User: The target is an SprT-like domain-containing protein from Candidatus Falkowbacteria.

Target sequence: MPQINTQQIESHEIIVQNICNYACRILKYPNLKIKIMRRREAVKRGRGYIMGHTKIGGNIITLDIYTARLRKPKKISSILSVLAHEIAHHQKPPYRQWYLGRWIVRQHFPRFYKQVTKNLEKMKDNEMIGKYFK

Starting nanobody, numbered sequentially along the chain: EVQLVESGGGLVQPGGSLRLSCAASGRTSSLIAMGWFRQAPGQEREFVALISWLIDRTDYSDSAKGRFTISRDNAKNTVYLQMNSLKPEDTGVYFCAALGPGSTGFNYWGQGTQVTVSS

Expert: All structures and outcomes here come from computational predictions of the interface, not from measurements.

User: Hypothetically, would L54→P with T104→V make this nanobody worse or better at binding?

Expert: Much worse, by prediction. Binder L54, in CDR2, lies against target Y22 and M128 and makes a backbone hydrogen bond with R25, while binder T104, in CDR3, only grazes target I15 and I76. The variant cannot be placed reliably. Proline may distort the loop, but the two effects can't be separated. The starting design remains the current lead.

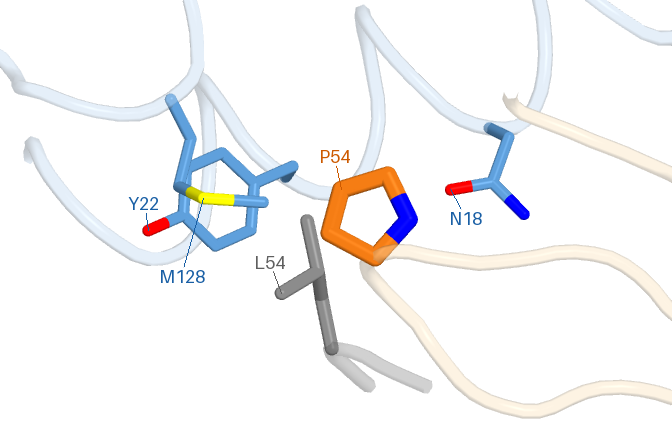
L54→P near target N18, Y22 and M128, with the old side chain gray, the new one orange and target residues blue. Throughout, dashed lines are the polar contacts of just the one model drawn; a bond that most other predictions lack is treated as absent in the text.

User: Does P101→A with S103→Y do anything to binding?

Expert: Yes, it is predicted to strengthen it, and this becomes the current lead. In CDR3, binder A101 touches target M128, where proline touched both M128 and K131. Binder Y103 keeps serine's backbone hydrogen bond with target Y132, and that tyrosine gains a backbone hydrogen bond with binder G102 and a contact with binder I32. The loop seems to settle better around it, though neither substitution can claim the credit alone.

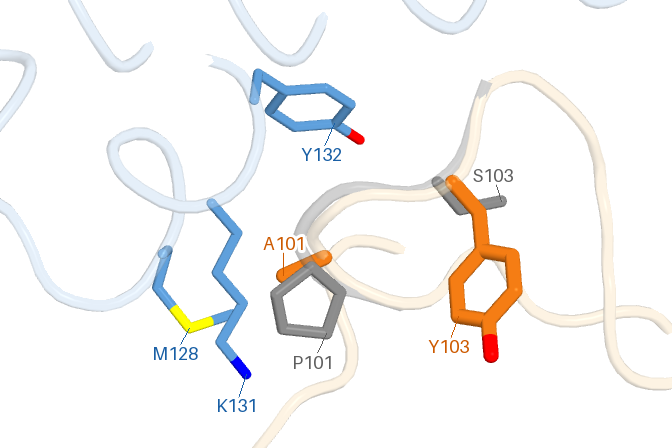
P101→A and S103→Y with target M128, K131 and Y132.

User: Which way does R57→G with G102→N shift affinity?

Expert: Sharply downward in the prediction, so the lead stays. Binder R57, in CDR2, rests against target Q17, and binder G102 has its backbone bond with target Y132. No dependable pose emerges for the variant. Losing arginine's reach could be responsible, as could adding a side chain where the backbone comes close to the target.

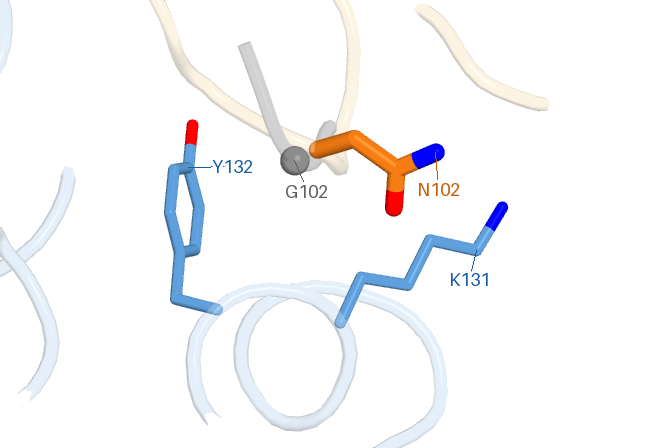
G102→N laid onto the earlier design's pose, beside target K131 and Y132.

User: Would S30→G with I55→E make the binder worse or better?

Expert: Far worse, as modelled, and neither is kept. In CDR1, binder S30 skims target M128 and K131, and glycine skims only M128. Binder I55 sits against target N21 and Y22, whereas glutamate merely brushes those two, N18 and R25. A new contact between binder F106 and target I14 does not compensate. A charged group probably covers the tyrosine ring poorly, though the glycine may also contribute.

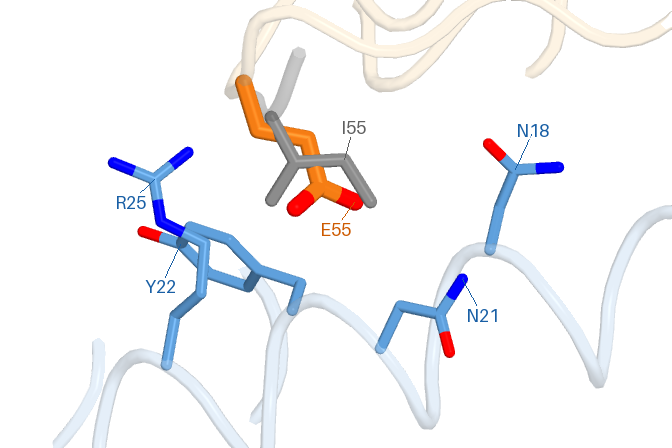
I55→E among target N18, N21, Y22 and R25.

User: Does D59→S with A101→E affect binding at all?

Expert: Yes, it is expected to weaken it greatly, leaving the lead unchanged. Binder D59, in CDR2, has only a faint contact with target N18, while binder A101 rests on target M128. The variant's position is uncertain. A carboxylate pressed against that nonpolar methionine is a plausible cause, but it is not tested alone.

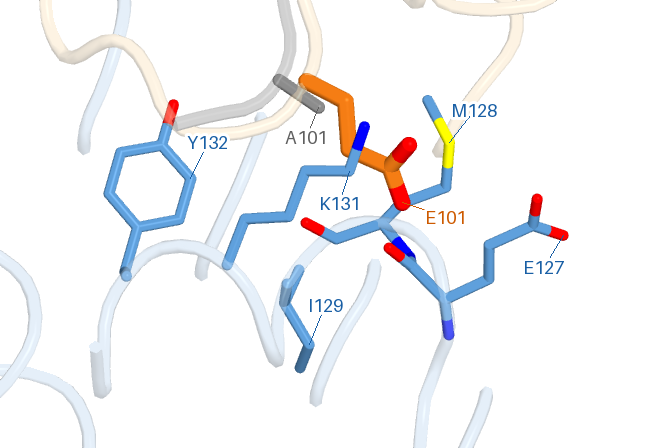
A101→E laid onto the earlier design's pose, with target E127, M128, I129, K131 and Y132.

User: Predict the direction in which S29→W with S52→N moves affinity.

Expert: Downward; affinity likely drops a long way, and the lead stands. Binder S29, in CDR1, just reaches target M128, and binder S52, in CDR2, hydrogen-bonds to target N18. Both replacements are larger and might crowd the interface, but without a trustworthy pose there are no new contacts to check.

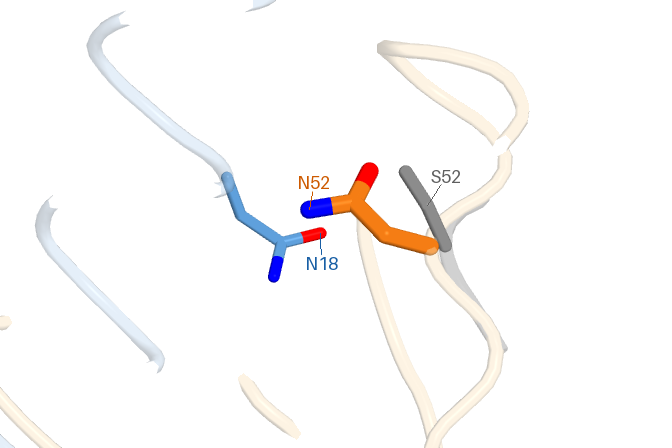
S52→N laid onto the earlier design's pose, next to target N18.

User: Would S52→N paired with I55→Q be worse or better than the current lead?

Expert: Worse, according to the prediction, so both are dropped. Binder N52 still hydrogen-bonds to target N18, so asparagine can fit there. Binder Q55 meets target N21 and R25 but gives up isoleucine's contact with Y22, and binder I32 loses target I19. Reduced hydrophobic contact may explain the decline.

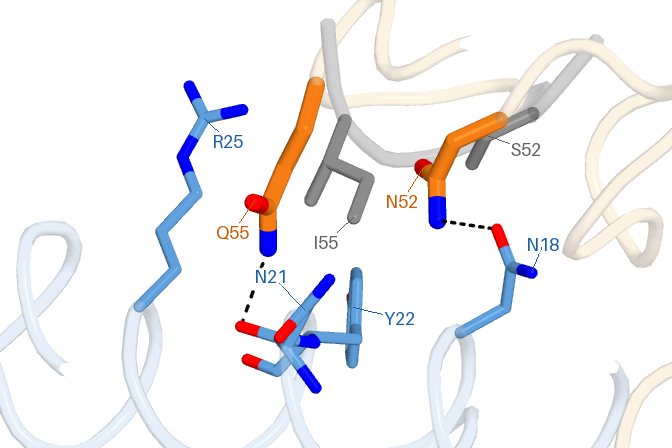
I55→Q and S52→N with target N18, N21, Y22 and R25.

User: Does I55→F with R57→S do anything to binding?

Expert: Yes, predicted binding weakens, and the lead is retained. Binder F55 keeps target Y22, loses N21 and adds a backbone hydrogen bond with R25. Binder S57 trades the contact with target Q17 for a hydrogen bond to N18, while binder S52 loses its own bond to that residue. In the framework, binder E44 gains hydrogen bonds to target T6, and binder R45 meets target Q7. However, binder I32 loses both target I19 and Y132, which suggests that the nanobody shifts at the expense of its hydrophobic contacts.

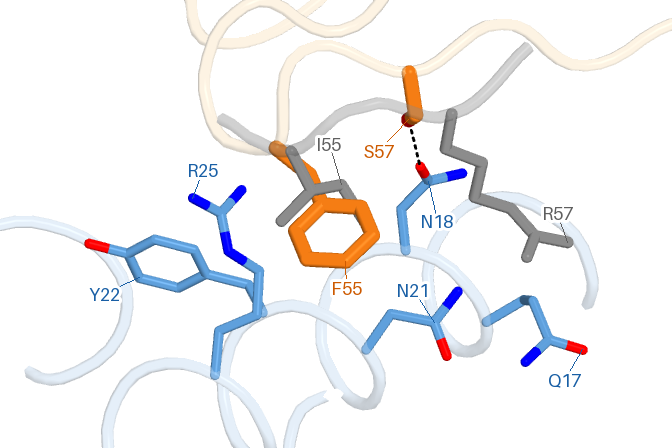
I55→F and R57→S with target Q17, N18, N21, Y22 and R25.

User: Which way does L54→I move affinity?

Expert: Neither way; affinity is likely about the same, so the lead keeps leucine. Binder I54 preserves the contact with target Y22 and the backbone bond with R25 but loses M128, while binder I32 picks up target N18. Either branched hydrophobic side chain appears to serve here.

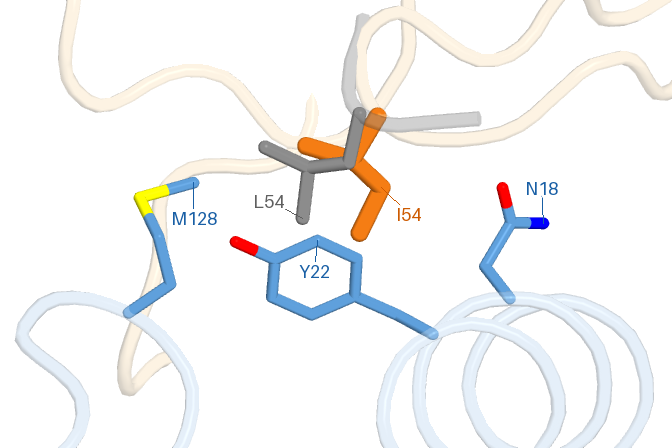
L54→I with target N18, Y22 and M128.

User: Hypothetically, would L54→A with G102→R make binding worse or better?

Expert: Much worse in the model, and neither goes forward. The variant has no well-defined pose. Alanine removes most of the binder side chain that covers target Y22 and M128. Arginine adds bulk where binder G102 bonds with target Y132, and brings positive charge near target K131. Either could account for the loss.

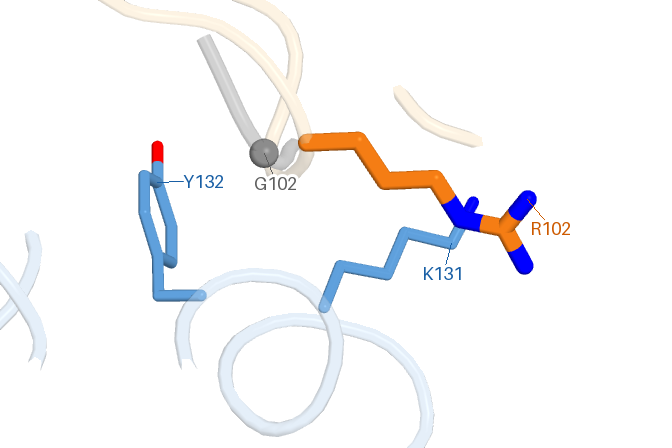
G102→R laid onto the earlier design's pose, beside target K131 and Y132.

User: Does A33→L change binding at all?

Expert: Yes, it strengthens predicted binding and joins the current lead. Binder A33, in CDR1, hardly reaches target N18, whereas leucine nestles against both target I15 and N18. This substitution comes alone, so the gain belongs to it. It probably fills space that alanine leaves open against the helix.

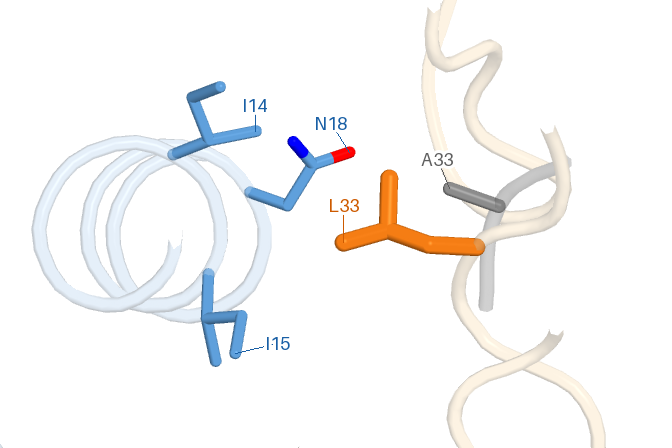
A33→L with target I14, I15 and N18.

User: Predict how T104→D with F106→L shifts affinity.

Expert: Upward; affinity likely rises, and both enter the current lead. Binder T104 only grazes target I15, I76 and Y132. Aspartate lies against target K75 and I76 and hydrogen-bonds to the I76 backbone, and its negative charge may suit the nearby lysine. Also in CDR3, binder F106 is by now only loosely touching target S11 and I15, while leucine sits firmly on S11. In the framework, binder F47 gains a backbone hydrogen bond with target E10, and binder W109 meets target Q7, although binder I55 loses target N21. The credit goes to the pair.

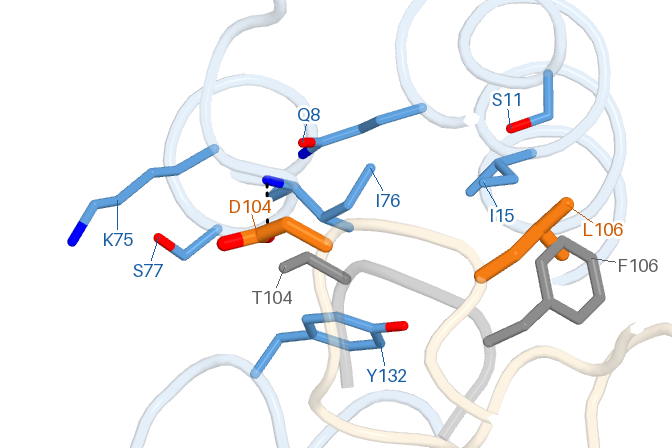
T104→D and F106→L with target Q8, S11, I15, K75, I76, S77 and Y132.

User: Would L33→F make this binder worse or better?

Expert: Far worse, by prediction, so leucine stays. Binder F33 touches the same target residues, I15 and N18, and the only contact lost is between binder R57 and target Q17. That hardly explains so large a drop. Since leucine also outperforms alanine, the space may suit a medium, flexible side chain better than a rigid ring.

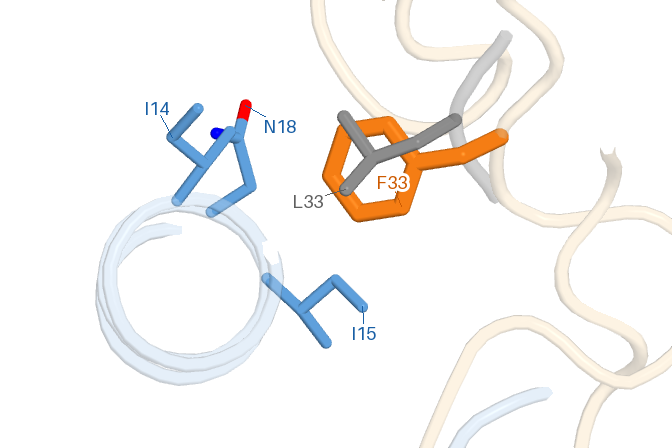
L33→F with target I14, I15 and N18.

User: Does S29→R do anything to binding?

Expert: Not really; it is predicted to be neutral and is not adopted. Serine and arginine at binder position 29 both make only glancing contact with target M128. The position seems to lie at the rim, where a long polar side chain can point into solvent.

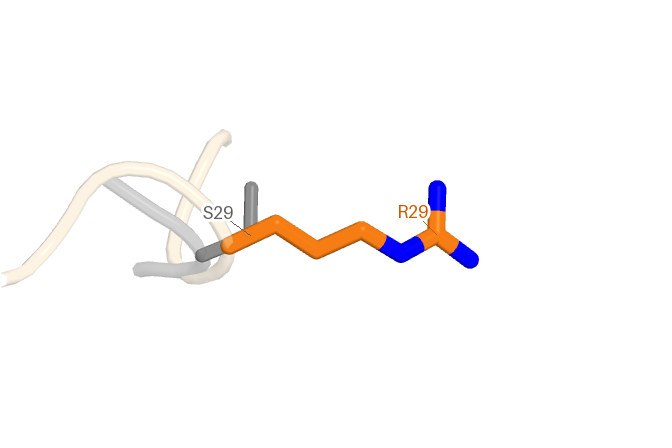
S29→R, with no target residue close enough to be drawn.

User: In which direction does D104→Q with L106→S take affinity?

Expert: Steeply downward, as computed, so the lead holds. Binder D104 engages target K75 and I76, and binder L106 covers target S11, but the variant finds no reliable placement. Glutamine is longer than aspartate and uncharged, while serine offers little nonpolar surface, so both contact points may suffer.

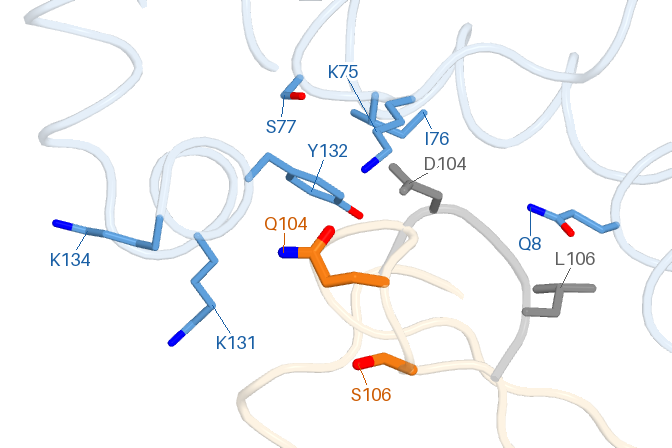
D104→Q and L106→S laid onto the earlier design's pose, with target Q8, K75, I76, S77, K131, Y132 and K134.

User: Would I55→S with R57→H leave the binder worse or better?

Expert: Much worse in the prediction, and both are discarded. In the current lead, binder I55 lies against target N18 and Y22, and binder R57 against target Q17. The variant's pose is unresolved. Both replacements are shorter and may fall short of the helix, with serine also giving up hydrophobic surface.

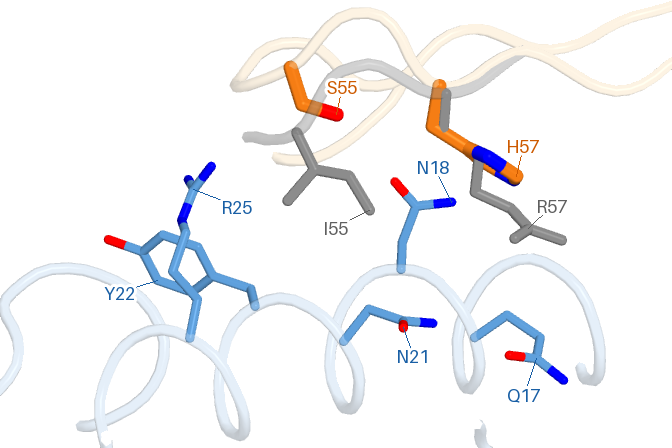
I55→S and R57→H laid onto the earlier design's pose, with target Q17, N18, N21, Y22 and R25.

User: Does I55→V with T58→I affect binding at all?

Expert: Not really; modelled binding is about level, and the lead is unchanged. Binder V55 keeps target N18 and Y22 and adds N21, while binder L33 picks up target I14. Binder position 58, in CDR2, has no consistent target contact as either threonine or isoleucine. Valine seems to preserve the compact, nonpolar shape that suits position 55.

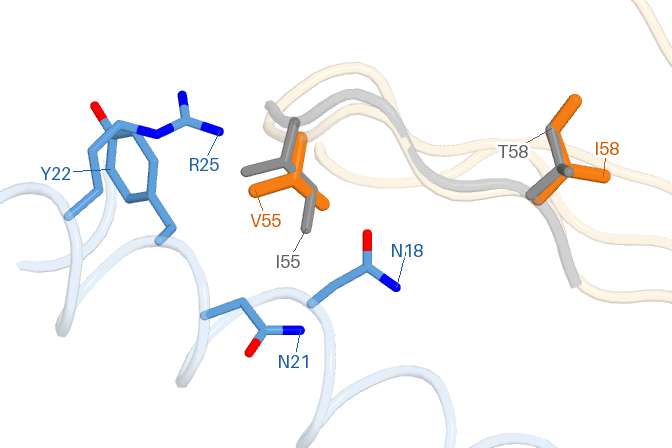
I55→V and T58→I with target N18, N21, Y22 and R25.

User: Which design comes out best overall?

Expert: The one carrying A33→L, P101→A, S103→Y, T104→D and F106→L. It is predicted to bind far better than the start, with a confidently modelled interface.

Final sequence: EVQLVESGGGLVQPGGSLRLSCAASGRTSSLILMGWFRQAPGQEREFVALISWLIDRTDYSDSAKGRFTISRDNAKNTVYLQMNSLKPEDTGVYFCAALGAGYDGLNYWGQGTQVTVSS

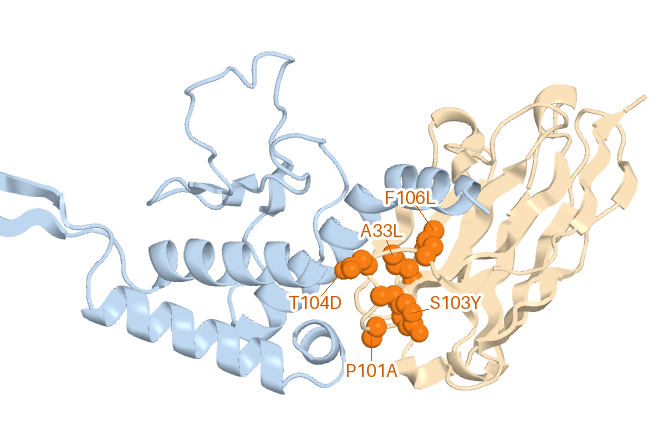
The whole final complex, with the target pale blue, the binder pale orange and side chains that differ from the start as orange spheres.

User: What does this target want from a binder?

Expert: The predictions favor close, largely nonpolar coverage of the target helix that includes Q7 through R25. Binder framework residues F37, R45 and W109 meet target Q7, and binder L106 meets S11. Binder F47, L50 and D59 surround target I14, binder L33 and L99 cover I15, and binder I32 bridges I19 and Y132. Near target Y22, branched aliphatic side chains are preferred: leucine or isoleucine at binder position 54, and isoleucine or valine at 55. Binder position 33 does best with leucine, ahead of both alanine and phenylalanine.

Polar contacts complete the fit. Binder S52 hydrogen-bonds to target N18, and binder R57 reaches target Q17. In CDR3, the favored arrangement has A101 against target M128 and K131, G102 and Y103 making backbone hydrogen bonds with target Y132, and D104 beside target K75 and I76. Binder R27 remains near target K131, a possible repulsion that no step tests.

The predictions argue most directly against phenylalanine at binder position 33. They also disfavor polar residues or phenylalanine at 55, proline or alanine at 54, shorter side chains at 57, glutamate at 101, larger residues at 102, and glutamine at 104 with serine at 106, though all of that evidence comes from paired substitutions.